Side-chain swaps in a minibinder against EthD from Bordetella ansorpii

The binder covered a mostly helical surface of the EthD protein from Bordetella ansorpii, with loops at its edges. Charged side chains lay there alongside small and hydrophobic ones. The binder, a 93-residue miniprotein, met this surface mainly with its fourth and fifth helices and the loop between them.

Target sequence: MIKHISLINRHQNESVADFRAYWLNVHSQLVKGALPGLRKYVANFPVDVSDSEPLASGRHLSCDAIVELHFDSLDALKAAIRSPDWQSEKRKASSARLMELSLNQYMIAEEVSISLDA

Starting binder sequence: QELFSAEDEENAARAFAEKALKLLAEDMDEEDYERFKEELKDASDEEALSILKELRRIFRPDEKSSEIFYRALGAAGRKFSVEVFEQLIDRLQ

A model of the two together, with the target as the first chain:
């Protein structure tokens, strides 16, 4: 399983609620329809733990969301992003409306499941 | 950042083009910027869309330039309701 993982941020002066609403109600429909072979589509939103004890070593990741797009292979991912719908002006403009693209970071990752069995 | 007014929605294509052009200013030479700004000043709805299509051509020589254009378009689109933004993008295609 190959994942496209993106760290994304909302635009300056946009509320978290409006950012989530546009993504979940509008932008996600374009993404679902534009990526043939997409196996799973996940939005990860930060949970506010500022009043909690530290839950891990290090610093909190400072992005507004992490996006996961799952594919069977790197070749499947490459074919999906070449699709006309993914390359369309409508999808590109919608992505830029959702997030501050200049702040995007991404990786392509191989998923390796580690068994919890003894 | 000011919200888009109801009057601006009636002239949405020109207002959209003006906002997008302003966001593109840092990535174009000043002479081209001033020319497009002057052309937009009295542009009709259809002329404003035509100017956006010309800007698109200027920013399509490579992937990086194309990203700059769509980033400006998306940021400018936040000044409008989702419905108006989608209508403008559909007309631009």
């Amino acid at each position: 399983m190959i994942k496209h993982i993106s760290l994304i941020n909302r635009h300056q002066n946009e509320s978290v609620a409006d950012f989530r609403a546009y993504w979940l109600n509008v932008h996600s429909q374009l993404v679902k329809g534009a990526l043939p072979g997409l196996r799973k589509y996940v939005a990860n939103f930060p949970v506010d733990v500022s009043d909690s004890e530290p839950l891990a070593s290090g610093r909190h990741l400072s992005c507004d969301a992490i996006v996961e797009l799952h594919f069977d292979s790197l070749d499947a991912l490459k074919a999906a992003i070449r699709s006309p719908d993914w390359q369309s002006e409508k999808r590109k403009a919608s992505s830029a409306r959702l997030m501050e693209l200049s702040l995007n970071q991404y990786m392509i990752a191989e998923e390796v499941s580690i068994s919890l069995d003894a | 950042q000011e919200l888009f007014s109801a009057e601006d929605e009636e002239n949405a294509a020109r207002a959209f083009a003006e906002k997008a052009l302003k966001l593109l200013a840092e990535d174009m030479d000043e002479e081209d910027y001033e020319r497009f700004k002057e052309e937009l000043k009295d542009a009709s709805d259809e002329e404003a869309l035509s100017i956006l299509k010309e800007l698109r051509r200027i920013f399509r020589p490579d992937e990086k330039s194309s990203e700059i254009f769509y980033r400006a378009l998306g940021a400018a689109g936040r000044k409008f309701s989702v419905e108006v933004f989608e209508q403008l993008i559909d007309r631009l295609q």

Every structure, and every gain, loss or tie reported here, was estimated by computation and not measured. Each mutant was built on and compared with the parent, meaning the best design at that point.

Mutant 1. Swapping binder leucine 24 to alanine reduced predicted binding. Leu24 sat in the first helix and made no consistent contact with the target, yet with alanine there the model could not place the binder reliably. The contacts did not explain this. One possibility was that the leucine helped hold the binder's own helices together.

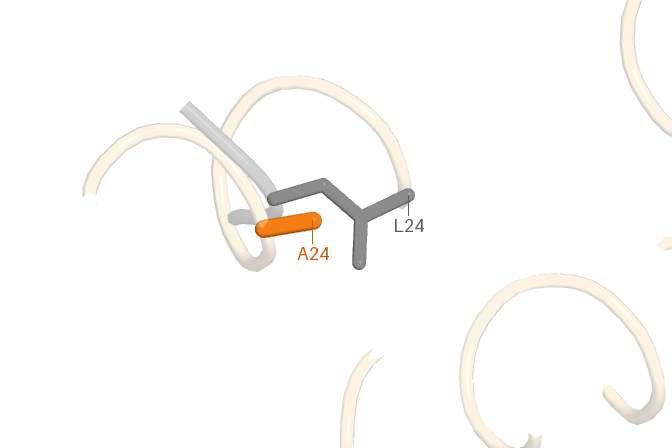
Binder leucine 24 to alanine, overlaid on the parent's pose, with the old side chain gray and the new one orange; target residues, blue in the close-ups, are too distant to appear here. These views use one predicted model apiece and draw its polar contacts as dashes; the discussion ignores those that don't recur across predictions.

Mutant 2. With binder isoleucine 89 changed to leucine, the design scored below the parent. Ile89, in the fifth helix, had rested against the target's Lys90 and Ala93, whereas the mutant had no dependable docking position. The two side chains are equal in size and both hydrophobic, so the different branch point may have altered the fit in this parent.

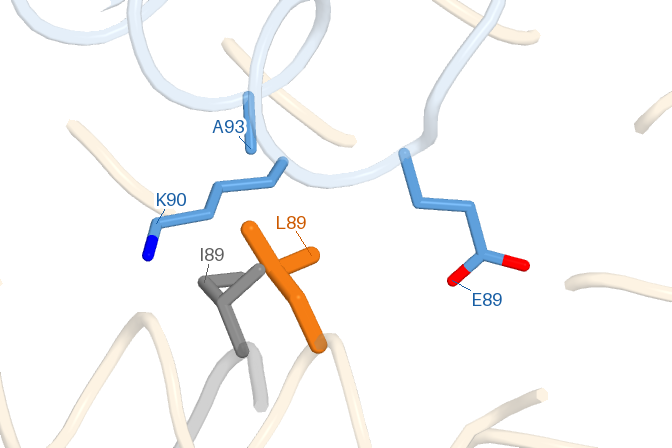
Binder isoleucine 89 to leucine, overlaid on the parent's pose, with target Glu89, Lys90 and Ala93.

Mutant 3. The swap of binder phenylalanine 85 to asparagine came out behind in the prediction. The ring of Phe85, also in the fifth helix, had lain against target Ala93 and Arg97, and without it the binder's placement became uncertain. A short polar amide was probably a poor substitute for a broad face that could cover an alanine methyl group and part of an arginine.

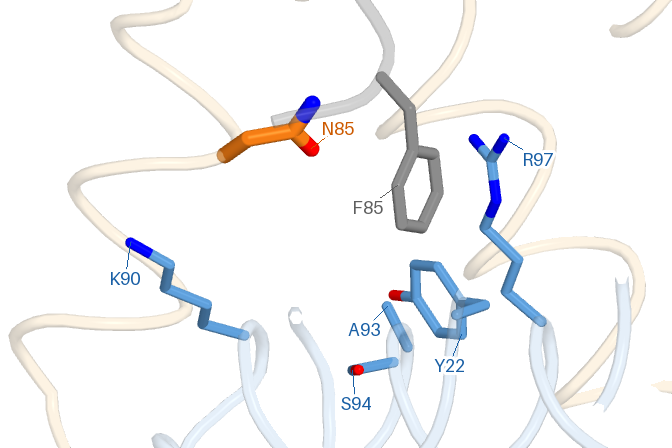
Binder phenylalanine 85 to asparagine, overlaid on the parent's pose, with target Tyr22, Lys90, Ala93, Ser94 and Arg97.

Mutant 4. Changing binder phenylalanine 85 to methionine made the design less likely to bind, by the model. Methionine kept the position hydrophobic, but no trustworthy arrangement replaced the contacts with target Ala93 and Arg97. Together with the asparagine result, this suggested that the flat, rigid shape of the ring mattered as well as its nonpolar character.

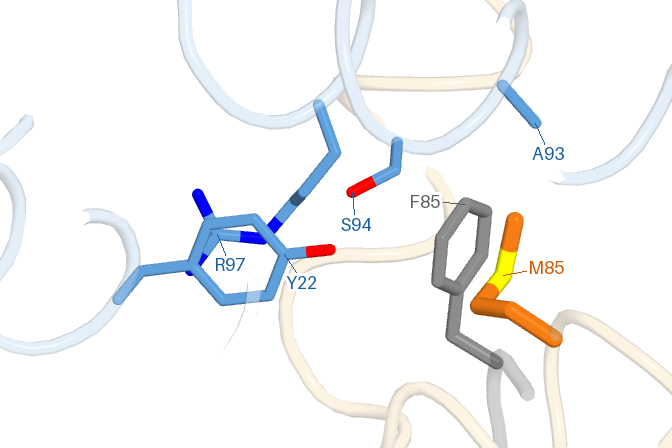
Binder phenylalanine 85 to methionine, with target Tyr22, Ala93, Ser94 and Arg97.

Mutant 5. Computed binding went down when binder tyrosine 70 was swapped to tryptophan. From the fourth helix, Tyr70 had leaned on target Glu89 and Lys92, and the mutant complex was left poorly defined. Tryptophan is also aromatic, but its larger double ring may have fitted badly beside those long side chains.

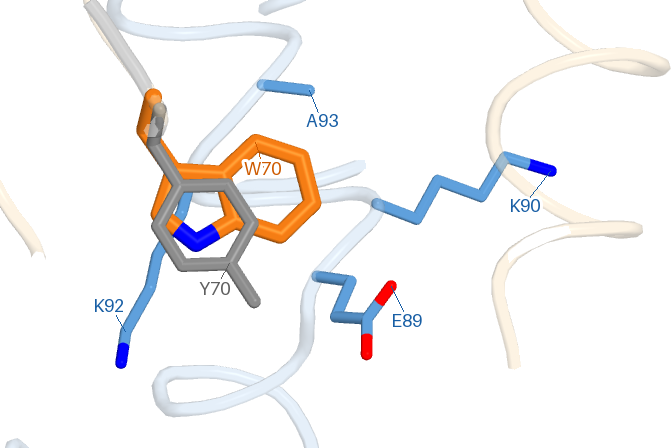
Binder tyrosine 70 to tryptophan, overlaid on the parent's pose, with target Glu89, Lys90, Lys92 and Ala93.

Mutant 6. Two swaps in the binder, serine 81 to glutamate and glutamate 86 to leucine, together improved predicted binding. Position 81, in the loop before the fifth helix, only grazed target Arg97 both before and after. Within that helix, Glu86 had brushed target Val26, and Leu86 lightly reached both Val26 and Lys90. Elsewhere, binder Tyr70 gained a hydrogen bond to target Glu89. Leucine is a more natural neighbor for valine than a carboxylate is, and a glutamate near arginine could add some attraction, but these faint contacts could not assign the gain to either swap. Both were carried forward in the new parent.

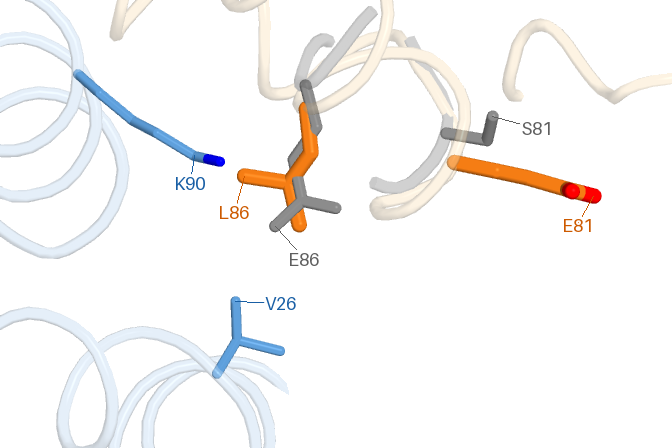
Binder glutamate 86 to leucine and serine 81 to glutamate, with target Val26 and Lys90.

Mutant 7. Binder tyrosine 70 to histidine scored far below the new parent. Tyr70 had been hydrogen bonded to target Glu89 while lying against Glu89 and Lys92, and with histidine the model found no convincing complex. Since a smaller ring and a larger one had both lost ground, the site seemed to suit tyrosine's particular size and reach.

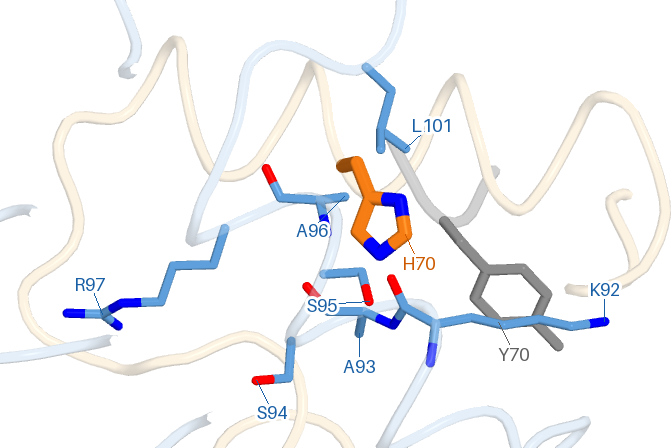
Binder tyrosine 70 to histidine, overlaid on the parent's pose, with target residues including Lys92, Ala93, Ala96 and Arg97.

Mutant 8. Replacing binder arginine 71 with leucine sharply reduced predicted binding. In the parent, this fourth-helix arginine lay against target Leu101, so a hydrophobic replacement was chemically plausible, but the docking became unreliable. Leucine is shorter and uncharged, and the loss may have reflected a need for reach or for positive charge near target Glu100.

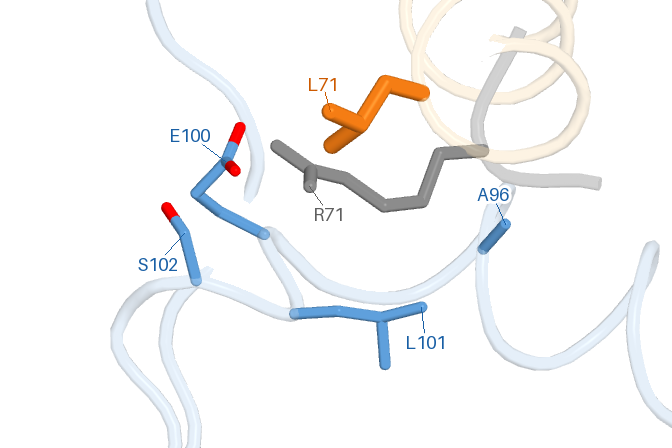
Binder arginine 71 to leucine, with target Ala96, Glu100, Leu101 and Ser102.

Mutant 9. The binder carrying phenylalanine 85 to tyrosine and glutamine 93 to serine came out far behind in the prediction. Phe85 had covered target Ala93 and Arg97, while Gln93, the binder's last residue, had only skimmed target Glu89 and Lys90. The mutant could not be positioned with confidence. An added hydroxyl in a close-fitting site was a reasonable suspect, given the earlier results at position 85, although the serine was not tested separately.

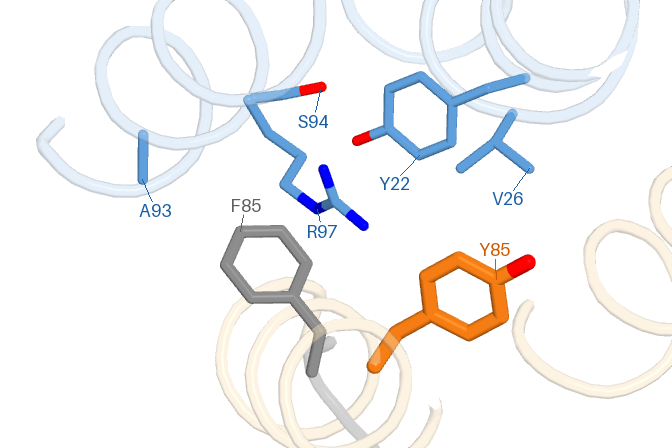
Binder phenylalanine 85 to tyrosine, with target Tyr22, Val26, Ala93, Ser94 and Arg97.

Mutant 10. Computed binding went down steeply with binder glycine 74 to arginine and phenylalanine 80 to methionine. Gly74, in the fourth helix, had been in slight contact with target Ala93, Ala96 and Arg97, and the loop residue Phe80 had made a backbone hydrogen bond to Arg97. No clear binding mode remained. A long, positive side chain at position 74 could have crowded the target helix or repelled Arg97, but the two swaps could not be disentangled.

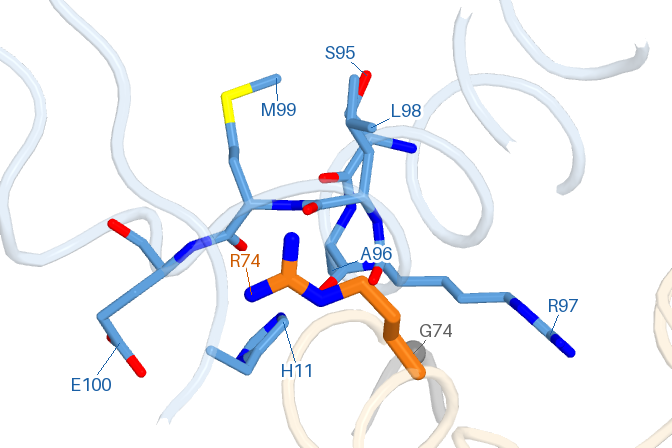
Binder glycine 74 to arginine, overlaid on the parent's pose, with target residues including His11, Ala96, Arg97 and Glu100.

Mutant 11. Swapping binder glycine 77 to alanine made the design much less likely to bind, by the model. Gly77, late in the fourth helix, had formed a backbone hydrogen bond to target Arg97, and one added methyl group left the binder without a settled position. Alanine has the same backbone bonding groups, so the likelier problem was a lack of room or a local backbone shape that favored glycine.

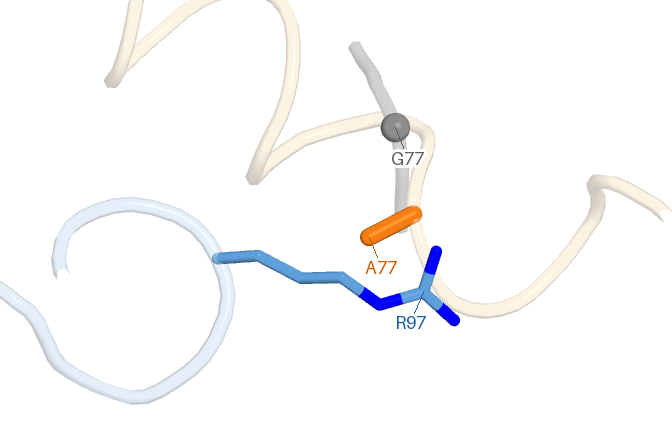
Binder glycine 77 to alanine, overlaid on the parent's pose, with target Arg97.

Mutant 12. The pairing of binder glycine 77 to proline with arginine 78 to isoleucine scored well below the parent, a large drop. Gly77 had supplied its hydrogen bond to target Arg97, and its neighbor Arg78 had lain along target His11 and Arg97. The mutant's placement was doubtful. Proline could have distorted the helix, and isoleucine lacks arginine's reach. Because alanine at position 77 had already been so costly, this result said little about position 78 alone.

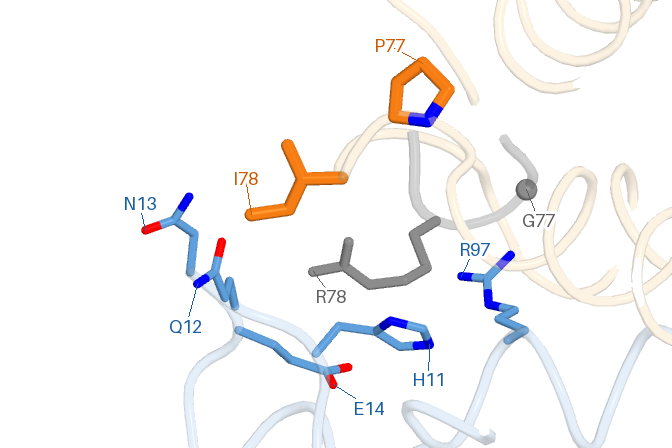
Binder glycine 77 to proline and arginine 78 to isoleucine, overlaid on the parent's pose, with target His11, Gln12, Asn13, Glu14 and Arg97.

Mutant 13. With binder phenylalanine 80 changed to isoleucine, predicted binding was essentially unchanged. The backbone hydrogen bond from this loop position to target Arg97 disappeared, and Ile80 made no lasting contact with the target. Meanwhile binder Phe85 gained contact with target Ser94, and binder Leu86 settled against target Val26, which may have offset the loss. The ring at position 80 therefore seemed dispensable, but the swap was not carried forward.

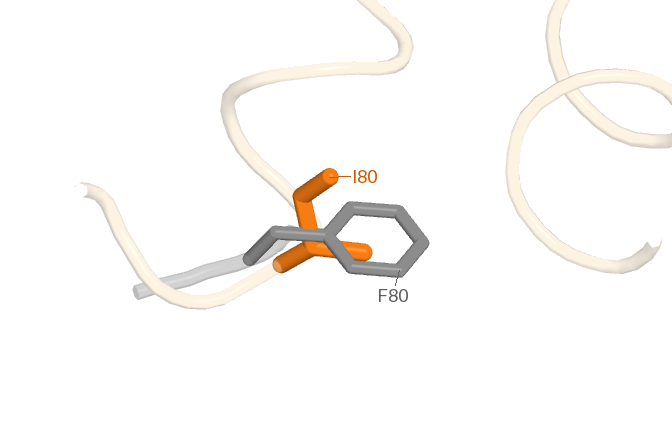
Binder phenylalanine 80 to isoleucine, with no target residue near enough to be drawn.

Mutant 14. Predicted binding was greatly reduced by binder glycine 77 to lysine. The parent's backbone hydrogen bond to target Arg97 gave way to an ill-defined complex. Charge repulsion may have contributed, but neutral alanine had also fared badly, so the simpler inference was that this position tolerated no side chain.

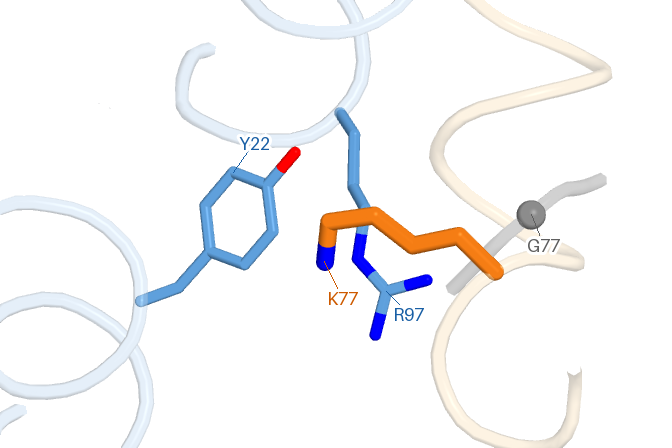
Binder glycine 77 to lysine, overlaid on the parent's pose, with target Tyr22 and Arg97.

Mutant 15. Binder valine 82 to proline came out far ahead in the prediction. At the start of the fifth helix, Pro82 nestled against target Tyr22 and Val26, just as valine had. Binder Phe85 gained contact with target Ser94, while binder Tyr70 lost its hydrogen bond to target Glu89, which was evidently not essential. These small shifts did not account for so large a gain. Proline is well suited to the beginning of a helix and often sits favorably against aromatic rings, so it may have stiffened this junction while preserving the hydrophobic contact. The mutant became the parent.

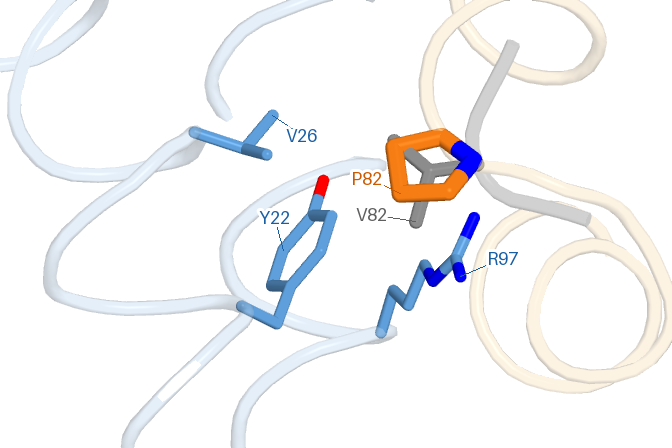
Binder valine 82 to proline, with target Tyr22, Val26 and Arg97.

Mutant 16. Binder isoleucine 89 to leucine, now made in the proline-containing parent, scored above it. Here Ile89 had rested only on target Lys90, whereas Leu89 reached both Lys90 and Ala93. Binder Phe69 also came against target Glu89, and binder Leu86 against target Val26. The same swap had lost ground in mutant 2, so the intervening changes at positions 81, 82 and 86 had perhaps seated the fifth helix in a way that suited leucine. The swap was carried forward.

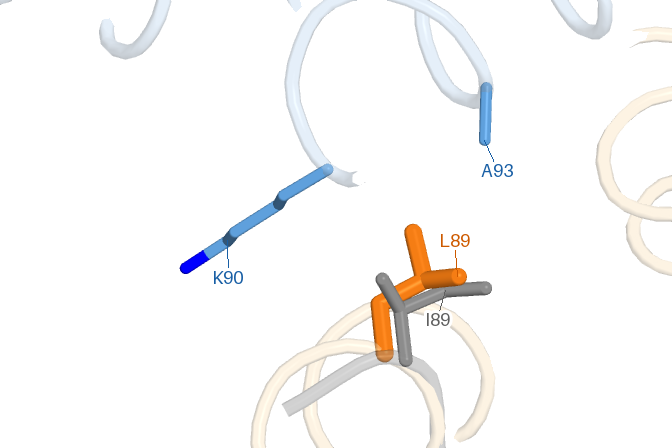
Binder isoleucine 89 to leucine, with target Lys90 and Ala93.

Mutant 17. When binder tyrosine 70 to histidine was combined with arginine 71 to leucine, computed binding went down heavily. In this parent, Tyr70 lay against target Lys92 and Ala93, and Arg71 formed a salt bridge with target Glu100 while contacting Leu101. The mutant had no reliable placement. Each swap had been damaging alone, and the improved fifth helix did not rescue the pair, probably because both the broad ring contact and the charge pairing were given up.

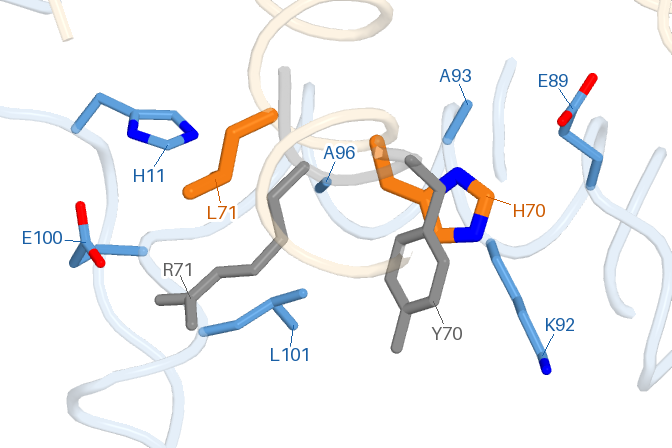
Binder tyrosine 70 to histidine and arginine 71 to leucine, overlaid on the parent's pose, with target residues including Lys92, Ala93, Glu100 and Leu101.

The best design overall was mutant 16, which carried serine 81 to glutamate, valine 82 to proline, glutamate 86 to leucine and isoleucine 89 to leucine. Its predicted binding was far better than that of the starting design, and its interface was modelled with confidence.

Final binder sequence: QELFSAEDEENAARAFAEKALKLLAEDMDEEDYERFKEELKDASDEEALSILKELRRIFRPDEKSSEIFYRALGAAGRKFEPEVFLQLLDRLQ

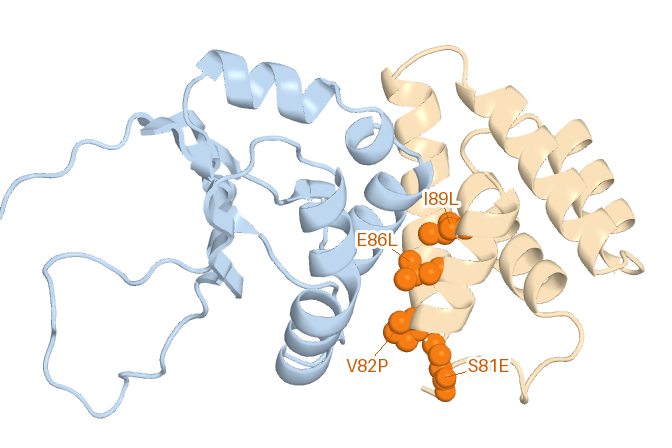
The whole final complex, with the target pale blue, the binder pale orange and the side chains that differ from the start as orange spheres.

For this target, the predictions favored a nonpolar face on the binder's fifth helix. Pro82 lay against target Tyr22 and Val26, Leu86 against Val26, Phe85 across Ala93, Ser94 and Arg97, and Leu89 against Lys90 and Ala93. Leucine at 86 was tested only together with glutamate at 81, and leucine at 89 was preferred only after the other swaps were in place. On the binder's fourth helix, the predictions favored glycine at 77 for a backbone hydrogen bond to target Arg97, tyrosine at 70 beside target Lys92 and Ala93, and a long, positive arginine at 71 reaching target Glu100 and Leu101. Binder Arg56 and Asp90 made salt bridges to target Glu89 and Lys90 respectively, though neither was varied.

The predictions argued against adding a side chain at binder position 77, replacing Phe85 with a polar or flexible residue, resizing the ring at 70, exchanging Arg71 for leucine, or trimming Leu24 away from the interface. Position 80 accepted isoleucine with little change. Overall, they favored keeping the close approach to target Arg97 and refining the shape of the hydrophobic contacts beside it.